# Side-chain swaps in a nanobody against a LytTR family protein

The target is a LytTR family DNA-binding domain-containing protein from Actinomycetes, possibly a single domain of it: PEEQPRRVVGVRENRMVLLRLPEVLFAESDGNDVWLSTDQGRLRAASPGLDKLDHELTHAGFLRVHRQYVVNLNRIREVERREKGELILVMDDHENTMVPVSRRNARAVRLALGI

The starting binder is a 126-residue nanobody: DVQLVESGGGLVQAGGSLRLSCAASGFTFSEYPMYWGRQAPGKGREWVSGISFTGGRTAYASSVKGRFTISRDNAKNTLYLQMNNLKPEDTALYYCVKPSSLAFYPDGAGRGNDYWGQGTQVTVSS

Modelled complex:
Amino acid sequence: PEEQPRRVVGVRENRMVLLRLPEVLFAESDGNDVWLSTDQGRLRAASPGLDKLDHELTHAGFLRVHRQYVVNLNRIREVERREKGELILVMDDHENTMVPVSRRNARAVRLALGI
Amino acid sequence: DVQLVESGGGLVQAGGSLRLSCAASGFTFSEYPMYWGRQAPGKGREWVSGISFTGGRTAYASSVKGRFTISRDNAKNTLYLQMNNLKPEDTALYYCVKPSSLAFYPDGAGRGNDYWGQGTQVTVSS
């Protein structure tokens, strides 16, 4: 059977918001919550932790790039190389959000992007 | 239009304290990380401190760590900098900074076209 599109669940007040994966740019751990930056704006994720969300999305075009960031690889516009090989991911949103890549995750990011 | 209005600066003796405020408007304050920067006379702009959009993460330049505390009140659209144990080297024009990026950079601001306010002067005398 054909694979169904996956959804990511955000929360707004007392409502769950079902997001299609292409709508999600990245997830961020901040405070005790996980936050989703999406085409519809920023939403709190229903997932209780970034590790769990990373695990759920690993085979869906998302990658952990930093202790506090999981990024949609299909939403990266550019990769900027900084001093000592540090990588910055420039997202394809209106703000050209720049997401840091940790040194520990840099190799995995390079392999995933073929750079 | 984005507006950032800093206040709370002044003249203070070394060892003293000041609390800076920044009133923000023209954008959804609670969605952005925010930063404080400063510019001493005859010097370039310098990153001082940053705070994530919820306030759950903060970062400081090594020169101010332990002495300065950044905070925010998203209900009041206001950013704060508590400055303790001030030194003459802290003399500068202090700016509230709105980044272009939604991601928080704990080791410095300025990865794009950031908006800087007009600044509030802090002068620390010996």
């Amino acid at each position: 059977p054909e694979e169904q599109p996956r959804r990511v669940v955000g929360v707004r007040e007392n409502r769950m918001v079902l997001l299609r994966l292409p709508e999600v740019l990245f997830a961020e751990s901040d405070g005790n919550d996980v936050w989703l930056s999406t085409d519809q704006g920023r939403l709190r994720a229903a997932s209780p932790g970034l590790d769990k969300l990373d695990h759920e999305l690993t085979h869906a075009g998302f990658l952990r790039v930093h202790r506090q960031y999981v990024v949609n690889l299909n939403r990266i516009r550019e990769v900027e190389r900084r001093e000592k090989g540090e990588l910055i991911l420039v997202m394809d949103d209106h703000e050209n959000t720049m997401v840091p890549v940790s040194r520990r995750n840099a190799r995995a990011v390079r392999l995933a992007l073929g750079i | 239009d984005v507006q950032l209005v800093e206040s709370g600066g002044g003249l203070v003796q070394a060892g003293g304290s000041l609390r800076l405020s920044c009133a923000a408007s023209g954008f959804t304050f609670s969605e952005y990380p925010m930063y404080w920067g400063r510019q001493a006379p005859g010097k370039g702009r310098e990153w001082v401190s940053g705070i994530s959009f919820t306030g759950g993460r903060t970062a400081y330049a090594s020169s101010v760590k332990g002495r300065f505390t950044i905070s925010r009140d998203n209900a009041k659209n206001t950013l704060y900098l508590q400055m303790n144990n001030l030194k003459p080297e802290d003399t500068a024009l202090y700016y509230c900074v709105k980044p272009s990026s939604l991601a928080f950079y704990p080791d410095g601001a300025g990865r794009g076209n950031d908006y800087w306010g007009q600044g509030t002067q802090v002068t620390v005398s010996s």

The site lies largely on the target's strands. The binder's CDR2 faces target E28, D30, W35 and R42, while its CDR3 reaches Y69 and a hydrophobic patch of I88, M98 and P100. Numbering is sequential along each chain, with no antibody scheme applied. Every structure and binding outcome here is a computed prediction, not a measurement. Each design is built on, and compared with, the current lead, initially the starting nanobody.

## The W35 surface and the I88 patch

The first design, F53->N, replaces a CDR2 ring that rests against target D30, W35 and R42. The variant shows poorer predicted binding and has no reliable pose. A small polar amide probably cannot cover the surface that the ring does.

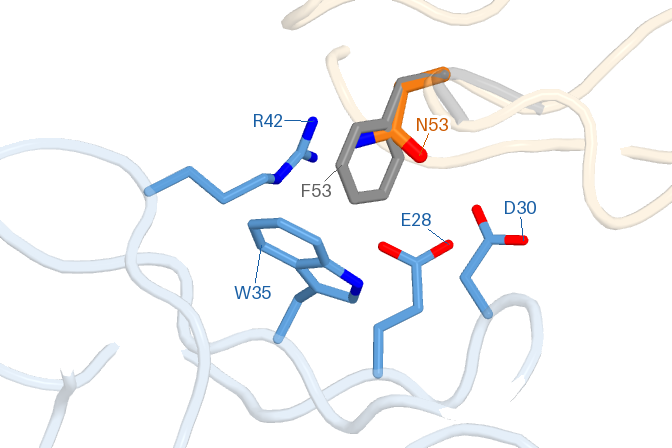
F53->N, overlaid on the earlier pose, near target E28, D30, W35 and R42, with the old side chain gray, the new one orange and target residues blue. Only one of the repeated predictions is pictured each time, with dashes for its possible hydrogen bonds; the text follows the consensus of the predictions, so the two can differ.

G108->L adds a side chain at a CDR3 position with no stable target contact. The prediction is that it strengthens binding greatly, and it becomes the current lead. L108 lies against target I88 and M98, plausibly burying greasy surface that glycine leaves open. Elsewhere, binder T54 gains a backbone hydrogen bond to D30, and binder R111 trades packing on R82 for a salt bridge with E80, either of which may contribute.

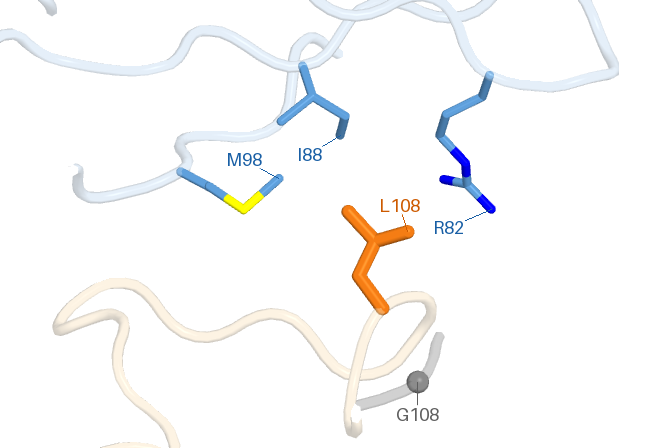
G108->L near target R82, I88 and M98, with the old binder overlaid on the new pose.

In CDR2, T54->S removes the methyl group from a residue that hydrogen-bonds to target D30 and packs against D30 and W35. When it is introduced, the modelled complex is about as tight as before, and the lead stands. Serine keeps the hydrogen bonds but loses the packing, suggesting that the hydroxyl matters more than the methyl.

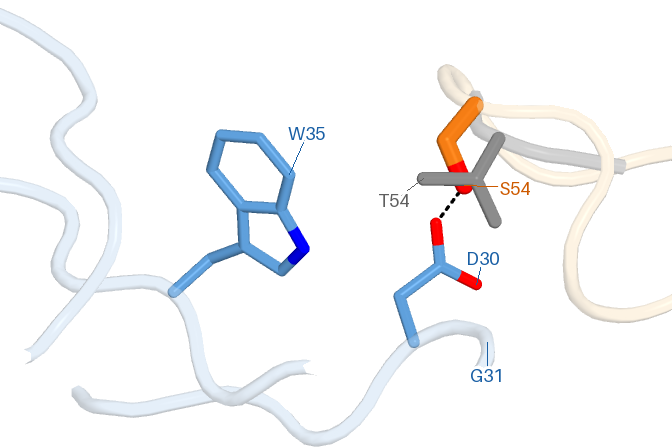
T54->S beside target D30, G31 and W35.

F53->S puts a short polar side chain in place of the ring on target D30, W35 and R42. The computed verdict is sharply reduced binding, with no dependable placement of the binder. As with asparagine, lost nonpolar coverage is the likely cause.

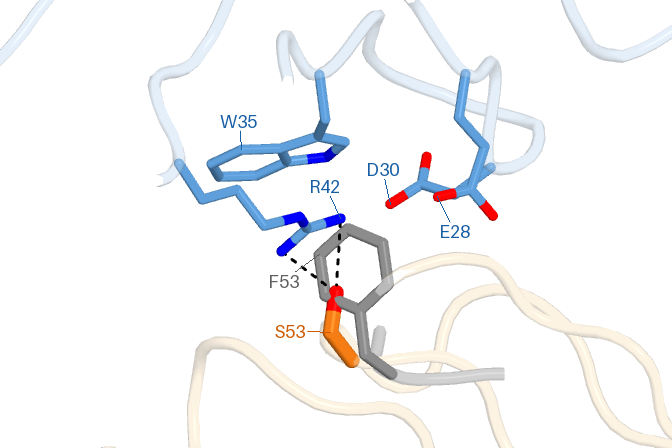
F53->S with target E28, D30, W35 and R42.

## CDR3 along the target strands

Y105->F takes the hydroxyl from a binder ring that now touches target I88 and P100. Predicted binding after this swap is on par with that of the current lead, so tyrosine stays. Phenylalanine keeps these contacts and also reaches V99, which implies that the ring does the work on this hydrophobic patch.

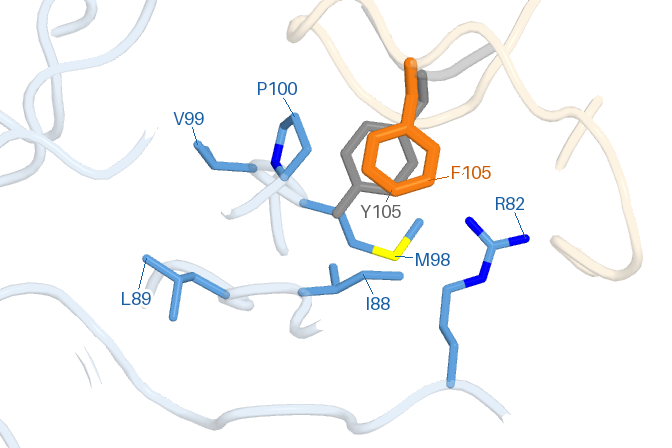
Y105->F among target R82, I88, L89, M98, V99 and P100.

F104->I changes the neighbouring binder residue, whose backbone hydrogen-bonds to target Y69. This variant shows much poorer binding in the model. I104 holds no lasting contact, binder L102 loses its backbone bond to R42, and binder A103 leaves Y69 and V99. A backbone bond need not depend on the side chain, so the ring may act indirectly by shaping the loop.

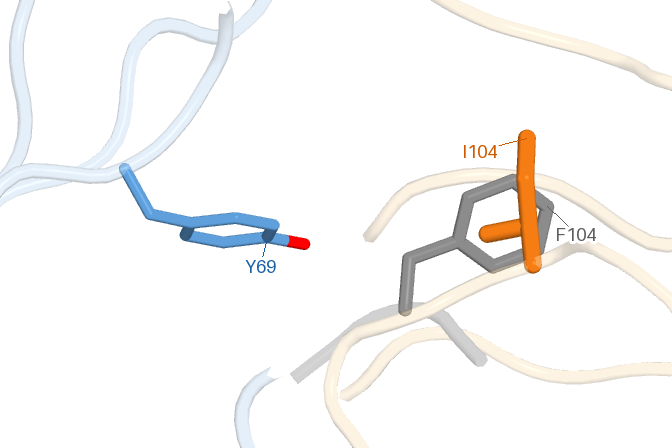
F104->I beside target Y69.

A109->V enlarges a CDR3 residue that has no consistent contact with the target. The swap is expected to strengthen binding, and it joins L108 in the current lead. Valine makes no regular target contact either, so the contacts leave the gain unexplained, although a branched side chain might steady the loop.

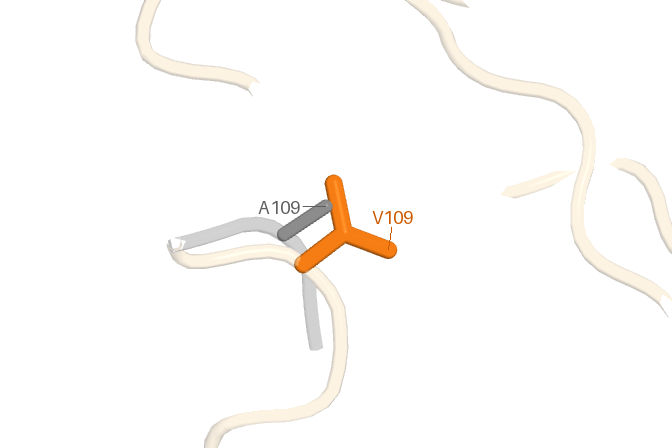
A109->V, with no target residue close enough to be drawn.

## CDR2 around D30

S52->N lengthens a binder side chain that hydrogen-bonds to target D30. With it, the predicted complex is far weaker. N52 only grazes D30, and binder F53 loses its packing and T54 its backbone bond there, while binder R57 shifts its packing from E28 to D30. The larger amide seems to disturb a closely fitted loop.

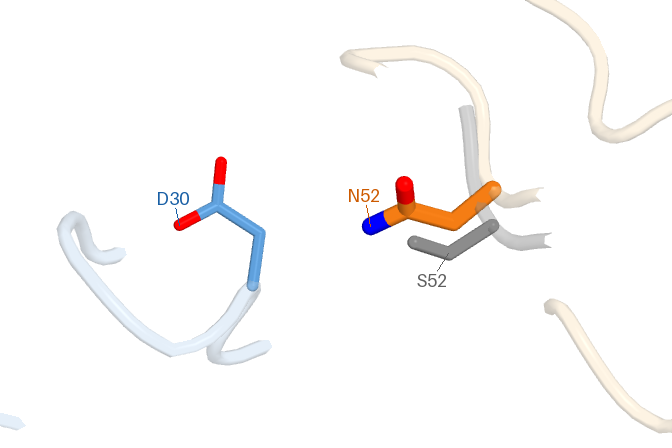
S52->N beside target D30.

R57->K alters a binder arginine that forms salt bridges with target E28 and D30, hydrogen-bonds to Y69, and leans on E28 and Q68. The verdict from the model is greatly reduced binding. Lysine touches D30 and Q68 and hydrogen-bonds to Q68, but the salt bridges and the Y69 bond are gone. Positive charge alone appears insufficient, perhaps because only the broad guanidinium group can span these partners.

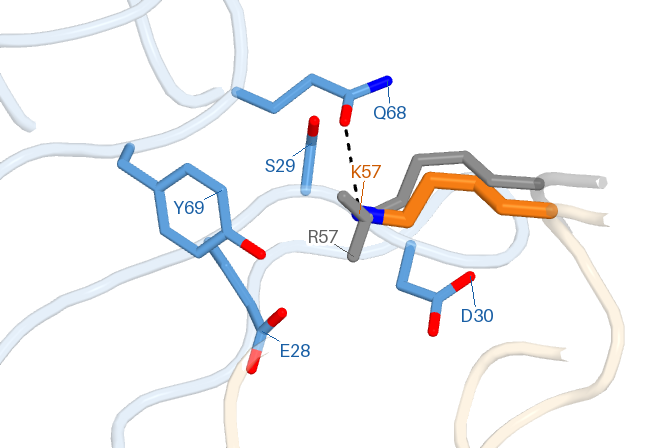
R57->K with target E28, S29, D30, Q68 and Y69.

T54->D introduces an acid where the binder's threonine bonds to target D30 and rests on W35. Computed binding is far worse than that of the current lead, and no credible pose emerges. A carboxylate cannot ordinarily donate a hydrogen bond as threonine and serine do, and it probably repels D30.

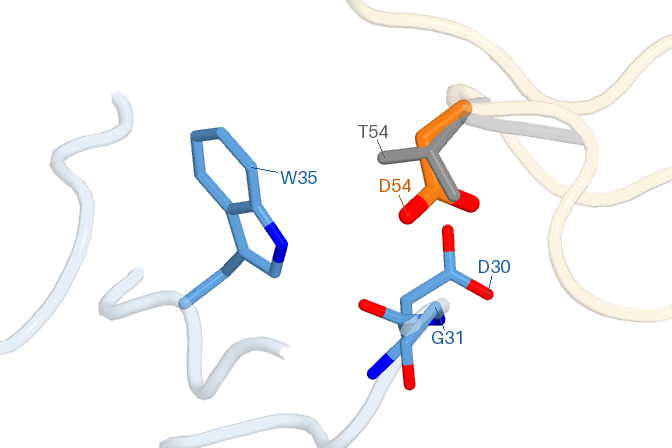
T54->D, overlaid on the earlier pose, near target D30, G31 and W35.

F53->L exchanges the ring on target D30, W35 and R42 for an aliphatic side chain. The variant shows much poorer predicted binding, although leucine touches the same residues. Binder E31, Y32 and G56 gain contacts with R42, E95 and D30 respectively, but binder R57 loses its D30 salt bridge and Y105 leaves V99. Hydrophobicity alone seems inadequate, and a flat ring may sit better against tryptophan and arginine.

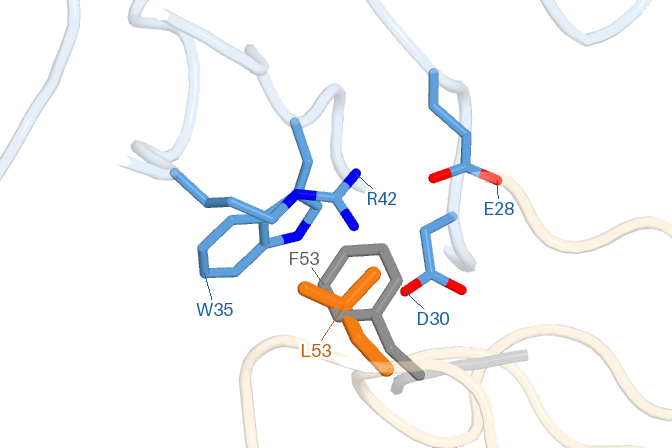
F53->L with target E28, D30, W35 and R42.

F53->Q offers the same target residues a longer amide in place of the ring. This swap is predicted to weaken binding severely, and the binder's position becomes uncertain. Extra reach evidently does not substitute for a nonpolar face.

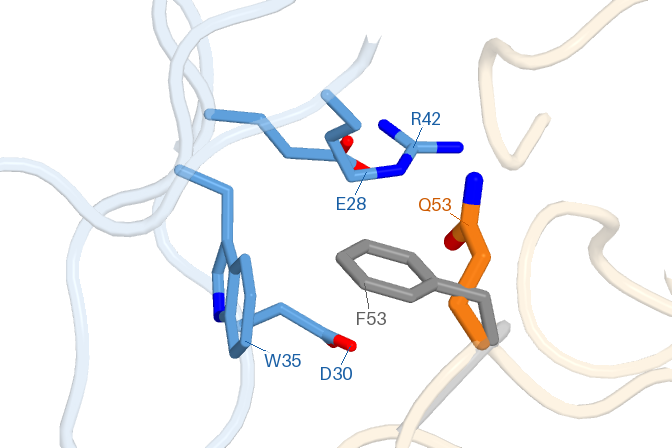
F53->Q, overlaid on the earlier pose, near target E28, D30, W35 and R42.

T54->H places an imidazole where the binder's threonine meets target D30 and W35. Once it is introduced, the modelled complex is weaker. Histidine keeps the backbone bond and the W35 contact but loses the side-chain bond to D30. Binder G56 gains a backbone bond to D30, while binder R57 loses its D30 salt bridge and its packing on E28. Together with serine and aspartate, this points to a preference for a small hydroxyl.

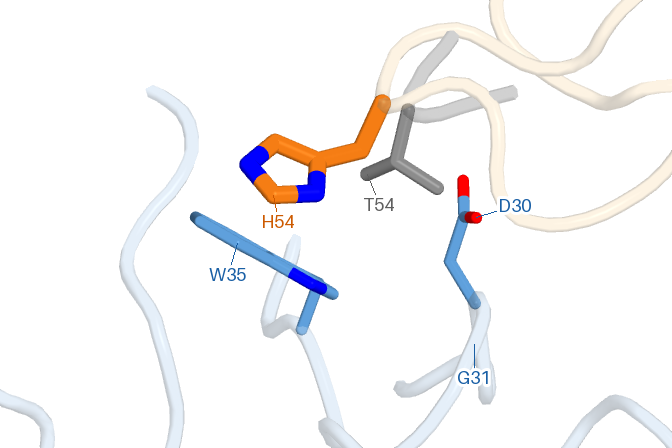
T54->H beside target D30, G31 and W35.

F53->W sets a larger aromatic system in place of the ring on target D30, W35 and R42. The predicted verdict is strongly reduced binding, without a trustworthy pose. The indole may be too bulky, so the position appears to select for size and shape as well as aromatic character.

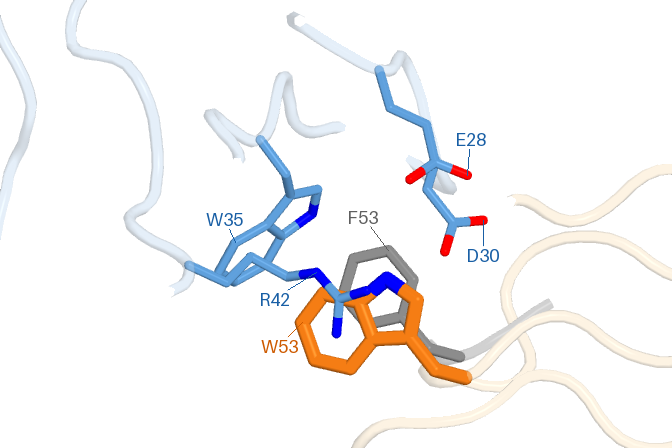
F53->W with target E28, D30, W35 and R42.

## CDR3 at Y69

F104->N makes a polar residue of the binder phenylalanine whose backbone bonds to target Y69. Expected binding falls far below that of the current lead, and the model settles on no convincing arrangement. As with isoleucine, the ring may be needed to support the loop, though its contacts do not establish this.

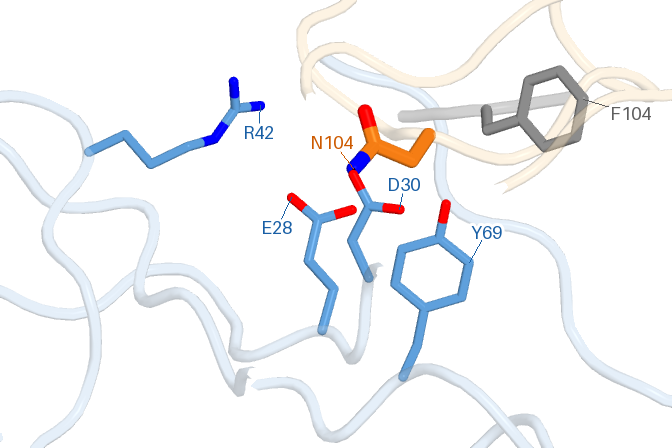
F104->N with target E28, D30, R42 and Y69.

## The assembled interface

The best design overall carries G108->L/A109->V. It is predicted to bind far better than the starting nanobody, with a confidently modelled interface.

Its sequence is: DVQLVESGGGLVQAGGSLRLSCAASGFTFSEYPMYWGRQAPGKGREWVSGISFTGGRTAYASSVKGRFTISRDNAKNTLYLQMNNLKPEDTALYYCVKPSSLAFYPDLVGRGNDYWGQGTQVTVSS

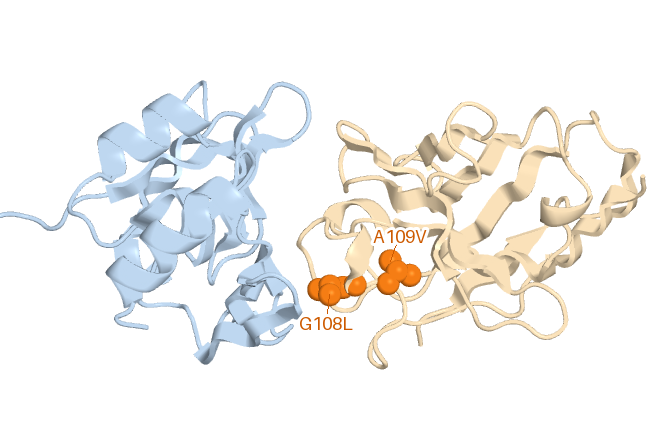
The whole final complex, with the target pale blue, the binder pale orange and the side chains that differ from the start as orange spheres.

Around target D30, the predictions favor small hydroxyl side chains on the binder: serine at 52, and threonine or serine at 54. They favor phenylalanine at 53 against W35 and R42, and arginine at 57 to bridge E28 and D30. In CDR3, they favor phenylalanine at 104 near target Y69, tyrosine or phenylalanine at 105 against I88 and P100, leucine at 108 on I88 and M98, and valine over alanine at 109. The swaps to avoid, on the same computed evidence, are asparagine at 52, polar, aliphatic or larger replacements at 53, an acid or histidine at 54, lysine at 57, and isoleucine or asparagine at 104.